Scientist: The target is a predicted ribbon-helix-helix DNA-binding protein from Rhodobacterales: MTDARPRKRSLTLHGHRTSVSLEEAFWTAFVDMARAKGLSINALAAQIDRDRGVSAGLASAIRVAVLRDLQQMADDPRRDDGDRSGR

The starting design is a 64-residue minibinder: SPNRPYDRRKFLDFLAKVKQAVREGKSRDEIKAITREFQREGYIDESDVDLITDALIELYLAMQ

Predicted structure:
């Protein structure tokens, strides 16, 4: 019942503690995205934070980045997306 | 189920529907309806429906 709500997640950006509220599904996908890219979650969050400019808050930018990454993986026939074996 | 865990296939299916709707020139309201279906399945919160709809429209327009 409460698991669908955004939950507070701790991150460290540029040496500073911050938090984002993310649904468990998006948090899990974000962690998987970081792992696939060989980045820590903090390093991926910092990259997203830099790229977002002034358009959206960090949590929203992470949601969009996750969705964009999933779309790019779906478009790349050599990614491990279920059909090309386990990379 | 309202508290679904991460399901990559469900996210990819949702993305494919939105991408096709943008390519077909559907209105924002029509595309938002797809996002609402995803929200009703428990994958996103209602408060994010507009944000995600607009972000995906922007993404798929830029890809064309």
């Amino acid at each position: 019942m409460t698991d669908a709500r955004p939950r507070k997640r701790s991150l460290t950006l540029h040496g500073h503690r911050t938090s984002v509220s993310l649904e468990e599904a998006f948090w899990t996908a974000f962690v998987d995205m970081a792992r696939a890219k060989g980045l820590s979650i903090n390093a991926l969050a910092a990259q997203i934070d830099r790229d977002r400019g002034v358009s959206a808050g960090l949590a929203s930018a992470i949601r969009v980045a996750v969705l964009r990454d999933l779309q790019q993986m779906a478009d790349d026939p050599r990614r491990d997306d279920g059909d090309r074996s386990g990379r | 189920s309202p508290n679904r865990p991460y399901d990559r296939r469900k996210f990819l299916d949702f993305l494919a529907k939105v991408k096709q709707a943008v390519r077909e020139g559907k209105s924002r309201d029509e595309i938002k309806a797809i996002t609402r279906e995803f929200q009703r399945e428990g994958y996103i919160d209602e408060s994010d429906v507009d944000l995600i709809t607009d972000a995906l429209i922007e993404l798929y327009l830029a890809m064309q």

Where do they meet?

Colleague: The binder's first and third helices and a loop lie against a mostly helical site. There the target offers nonpolar Ala25, Phe26, Val64, Leu67 and Leu70, alongside polar Ser60, Arg63, Arg68, Gln71 and Asp75. All structures and binding outcomes here are computational estimates, not measurements.

Scientist: Take the start as the current lead. Binder Leu15, in the first helix, rests on target Leu67, Leu70 and Gln71. Would you agree that Leu15Glu makes a better binder?

Colleague: I disagree; it is predicted to bind far worse. No reliable pose emerges, probably because burying a charge against leucines is costly.

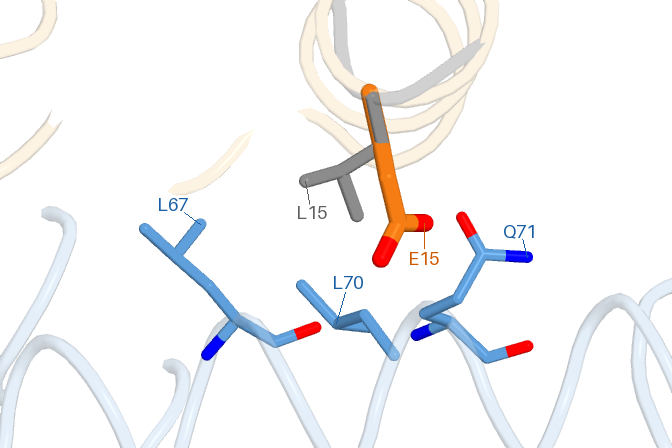
Leu15Glu is overlaid on the earlier pose, with the old side chain gray, the new one orange, and target Leu67, Leu70 and Gln71 blue. Only one of the repeated predictions is pictured each time, with dashes for its possible hydrogen bonds; some don't hold up in repeat predictions, and the text doesn't count them.

Scientist: In the same helix, Leu12 grazes target Leu70 and Ala74. What does Leu12Arg do?

Colleague: Predicted binding weakens. The arginine forms a salt bridge with target Asp80, and the binder shifts. Its Arg8 gains packing, but its Leu15 leaves target Gln71 and its Ala55 leaves target Val64, which may outweigh the gains.

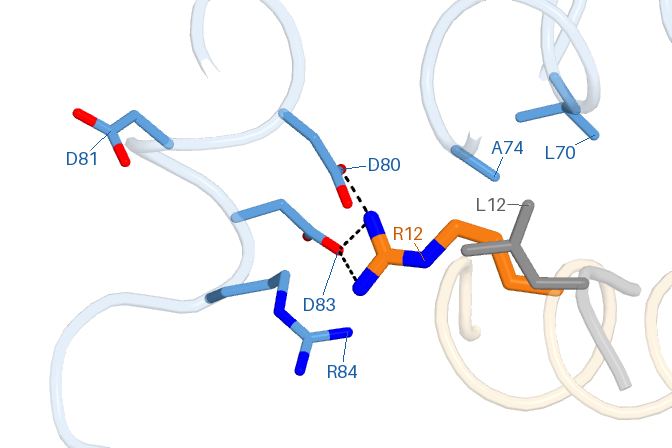
Leu12Arg is shown with target Leu70, Ala74, Asp80 and Asp81.

Scientist: Give me a verdict on Tyr6Leu/Leu12Ser. Besides that lightly touching leucine, it replaces a first-helix tyrosine with no steady target contact.

Colleague: Decline, and a large predicted one. There is no dependable pose to explain it, and either mutation could be responsible.

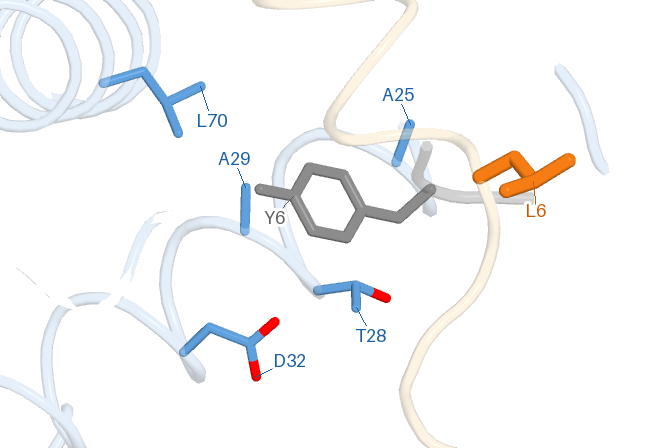
Tyr6Leu is overlaid on the earlier pose near target Ala25, Thr28, Ala29 and Asp32.

Scientist: Tyr6Leu/Leu15Ser pairs that tyrosine mutation with a change to the residue on target Leu67, Leu70 and Gln71. Suppose I call it better?

Colleague: I disagree; modelled binding is much weaker, and the placement is uncertain. Small, polar serine probably covers the target leucines poorly, though its effect isn't isolated.

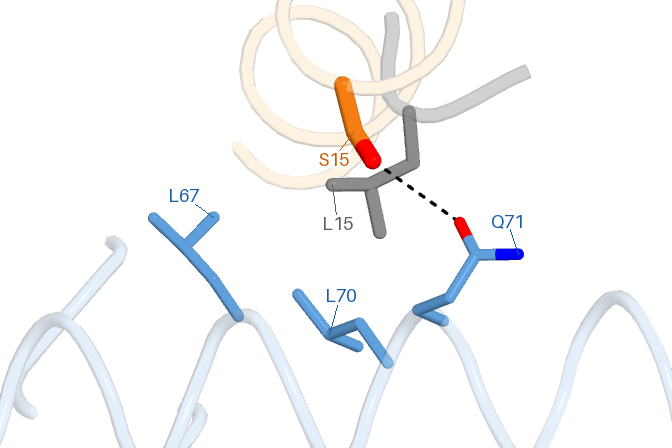
Leu15Ser is shown with target Leu67, Leu70 and Gln71.

Scientist: What follows from Tyr6Leu/Leu15Ile, at the same two positions?

Colleague: Binding is expected to fall sharply, again without a credible pose. Isoleucine is nonpolar but branches nearer the backbone, so shape may matter. However, Tyr6Leu could be contributing in every design that carries it.

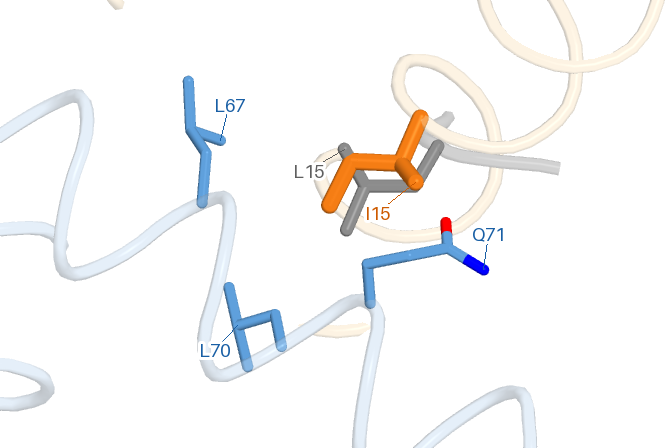
Leu15Ile is shown with target Leu67, Leu70 and Gln71.

Scientist: Also in the first helix, Arg8 forms a salt bridge with target Asp81, and Phe11 lies against target Ala25, Phe26, Leu67 and Leu70. Arg8Leu/Phe11Asn?

Colleague: Decline, predicted to be steep. The binder has no convincing placement. Removing both a charge pair and a broad nonpolar contact is the likely cause, but their shares are unknown.

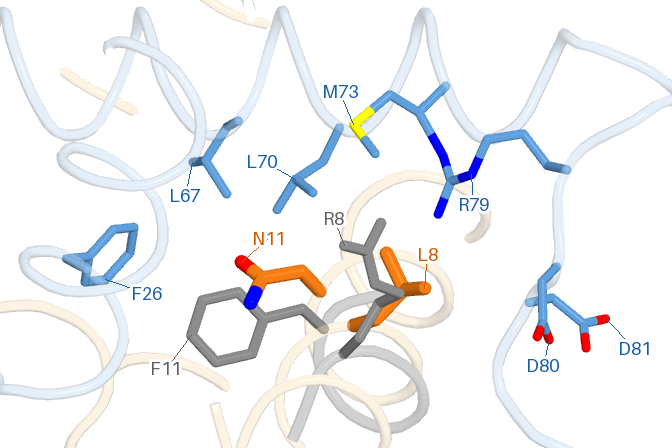
Arg8Leu/Phe11Asn is shown with target Phe26, Leu67, Leu70 and Asp81.

Scientist: Binder Tyr60, in the third helix, leans on target Gln71 and hydrogen-bonds to it, while Tyr6 has no regular partner. Is Tyr6Val/Tyr60Thr better than the current lead?

Colleague: No, it is predicted to bind worse. Threonine only brushes target Gln71, and binder Leu51 and Met63 pick up contacts. The lost hydrogen bond and ring packing may explain the drop, although Tyr6Val could contribute.

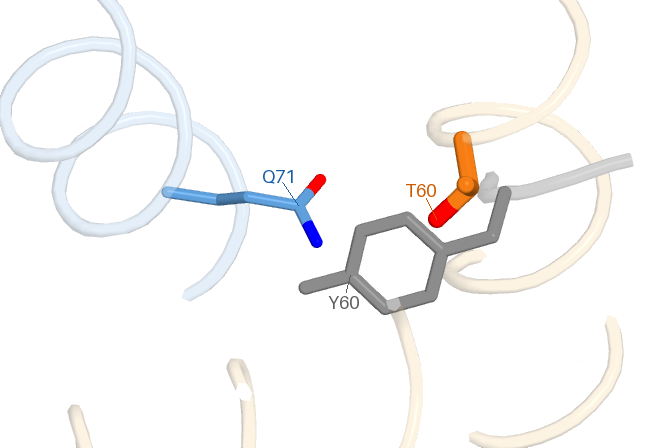
Tyr60Thr is shown with target Gln71.

Scientist: What is the consequence of Phe11Met/Leu59Met? Phe11 sits on that nonpolar target patch, and Leu59, in the third helix, touches target Arg68.

Colleague: Predicted binding becomes much stronger, and this is now the current lead. Met11 keeps target Ala25, Phe26 and Leu70 but gives up Leu67, while Met59 reaches target Gln71 as well as Arg68. Flexible methionines may fit these surfaces more easily, though neither earns the credit alone.

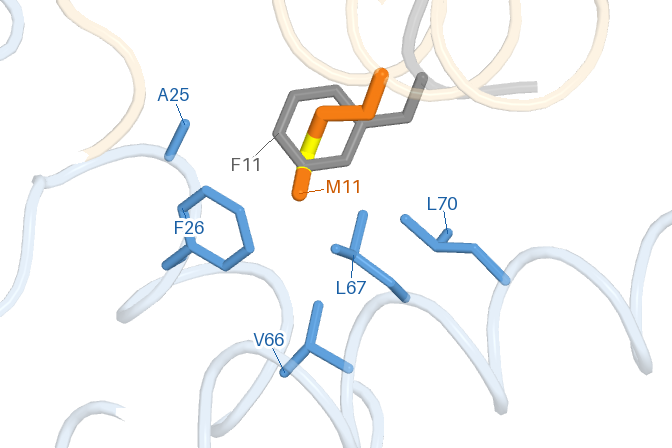
Phe11Met is shown with target Ala25, Phe26, Leu67 and Leu70.

Scientist: Binder Ala55, in the third helix, meets target Val64. A verdict on Ala55Leu?

Colleague: Decline, by a wide computed margin. Leucine still touches Val64, but binder Asp48 and Leu51 lose their packing against target Arg63 and Ser60, respectively. The extra bulk probably props the helix away.

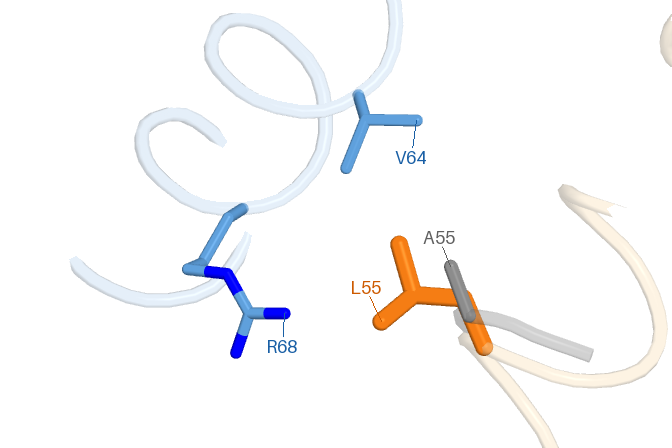
Ala55Leu is shown with target Val64 and Arg68.

Scientist: Along that helix, Ile52 contacts target Leu67, and Tyr60 still holds target Gln71. Ile52Pro/Tyr60Arg binds better: agree or disagree?

Colleague: Disagree; the prediction is far worse, with no trustworthy pose. Proline probably disrupts the helix, and losing the tyrosine may add to the damage.

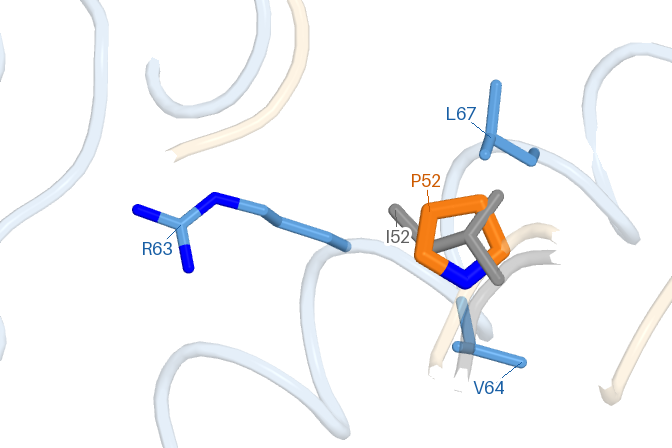
Ile52Pro is overlaid on the earlier pose beside target Arg63, Val64 and Leu67.

Scientist: Binder Phe38, in the second helix, touches target Phe26, and loop residue Tyr43 touches target Ala25. How does Phe38Asn/Tyr43Arg affect binding?

Colleague: It is predicted to be about unchanged, so the current lead stays. Neither new residue keeps a steady contact, and binder Ile44 and Asp48 lose some packing. The two aromatic contacts appear dispensable.

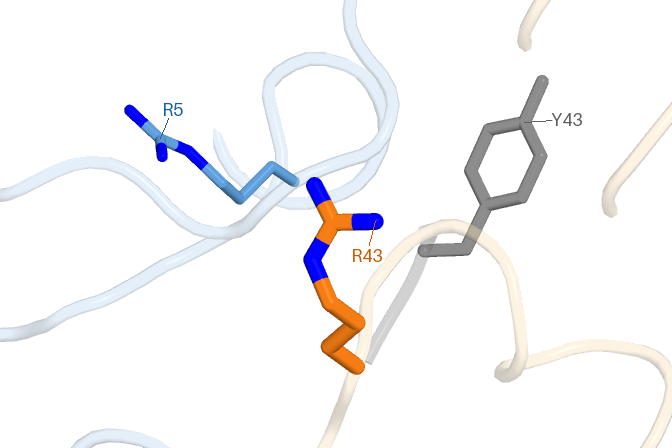
Tyr43Arg is shown near target Arg5, with the old binder overlaid on the new pose.

Scientist: Ser1, in the binder's opening loop, has no lasting target contact. How would you sum up Ser1Trp?

Colleague: A predicted decline. Tryptophan does reach target Thr28, so the contacts don't explain the result.

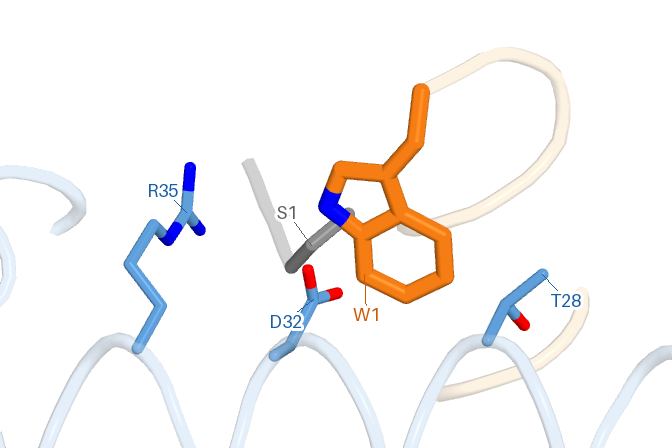
Ser1Trp is shown near target Thr28, Asp32 and Arg35, with the old binder overlaid on the new pose.

Scientist: Tyr60Lys changes only the tyrosine bonded to target Gln71. Would you agree it beats the current lead?

Colleague: No, computed binding is far weaker. Lysine finds no stable partner and the pose shifts, costing binder Leu15 its contact with target Gln71 and binder Asp48 its hydrogen bond to target Ser60. The tyrosine probably helps set the binder's orientation.

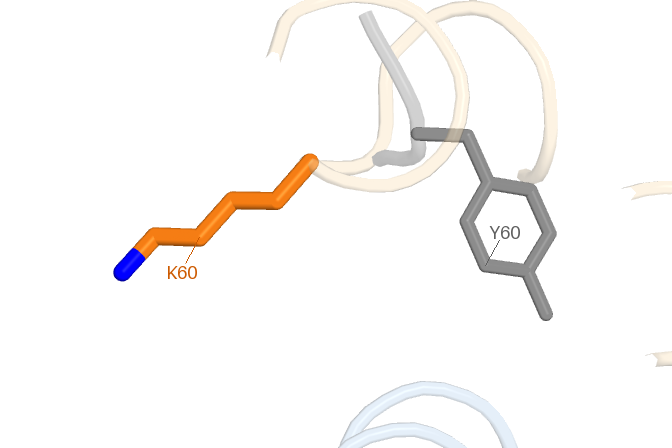
Tyr60Lys is shown with the old binder overlaid on the new pose and no target residue close enough to draw.

Scientist: Back in the opening loop, Asn3 lacks a steady target partner. What does Asn3Leu do to binding?

Colleague: It strengthens in the prediction, and the mutation joins the current lead. Leucine settles against target Ala25, Thr28 and Ala29, while its backbone hydrogen-bonds to target Asp32. Covering those small side chains plausibly extends the interface and anchors the loop.

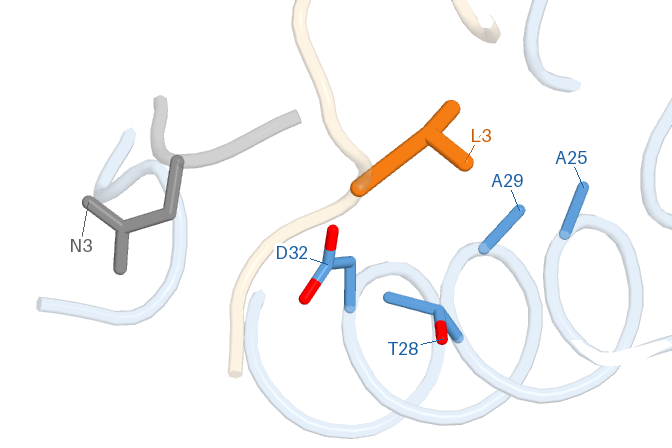
Asn3Leu is shown near target Ala25, Thr28, Ala29 and Asp32, with the old binder overlaid on the new pose.

Scientist: Next door, binder Arg4 skims target Met1, while binder Met59 lies along target Arg68 and Gln71. Your word for Arg4Thr/Met59Asp?

Colleague: Decline, expected to be large. Thr4 has no steady contact. Asp59 stays against target Arg68 and adds a salt bridge to it, but loses Gln71. The charge pair may not repay the cost of stripping water from aspartate, though Arg4Thr could also matter.

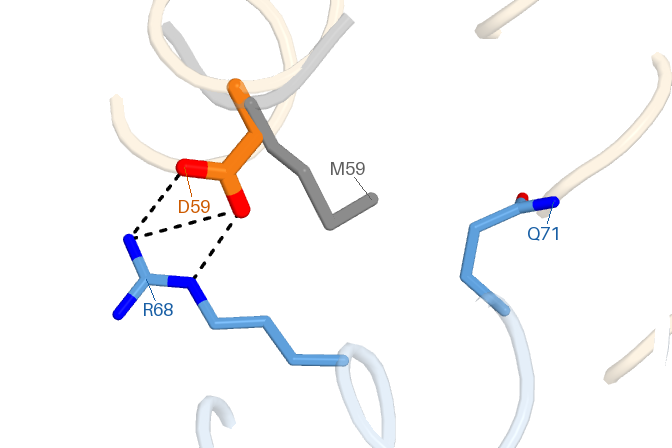
Met59Asp is shown with target Arg68 and Gln71.

Scientist: Binder loop residue Asp45 hardly reaches target Glu23, and third-helix Leu51 touches target Ser60. Say I claim Asp45Pro/Leu51Phe is better.

Colleague: I agree; it is predicted to bind better and becomes the current lead. Pro45 meets target Arg63, and Phe51 spans target Ala56, Ser60 and Val64. Binder Asp48 and Ile52 gain packing on target Ser60 and Arg63, respectively. A stiffer loop and a broader side chain may both help, but neither is isolated.

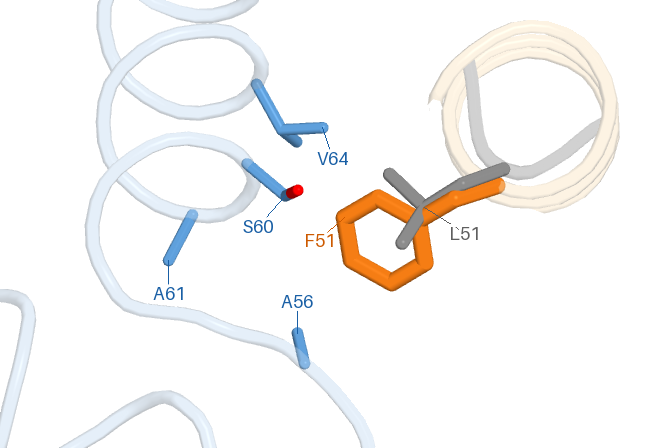
Leu51Phe is shown with target Ala56, Ser60, Ala61 and Val64.

Scientist: Which design ranks highest overall?

Colleague: The one carrying Asn3Leu/Phe11Met/Asp45Pro/Leu51Phe/Leu59Met, which has a confidently modelled interface and is predicted to bind far better than the start: SPLRPYDRRKMLDFLAKVKQAVREGKSRDEIKAITREFQREGYIPESDVDFITDALIEMYLAMQ

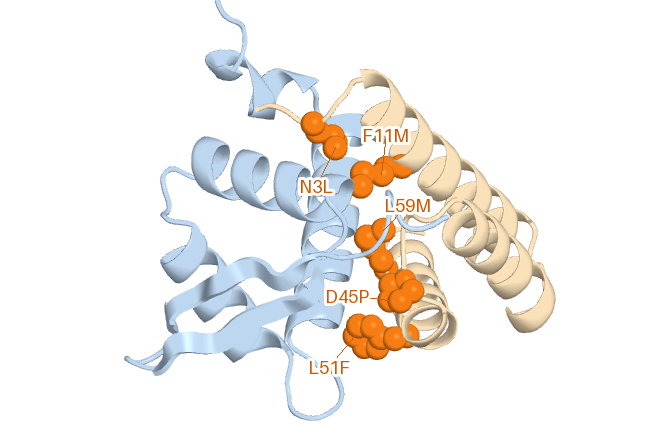
The final complex shows the target in pale blue and the binder in pale orange, with side chains that differ from the start as orange spheres.

Scientist: So what does this target want from a binder?

Colleague: The predictions favor nonpolar side chains sized to fit. Single mutations support binder Leu15 on target Leu67 and Leu70, small Ala55 against target Val64, Leu3 over target Ala25, Thr28 and Ala29, and Tyr60 offering a ring and hydrogen bond to target Gln71. Binder Met11 with Met59, and Pro45 with Phe51, are favored as pairs. Salt bridges from binder Lys19 to target Asp75 and binder Asp48 to target Arg63 persist, though their value is untested.

The predictions argue against charge at binder position 15, bulk at 55 and lysine at 60, and less directly against aspartate at 59 or proline within the third helix. A new salt bridge appears a poor trade when it costs existing packing.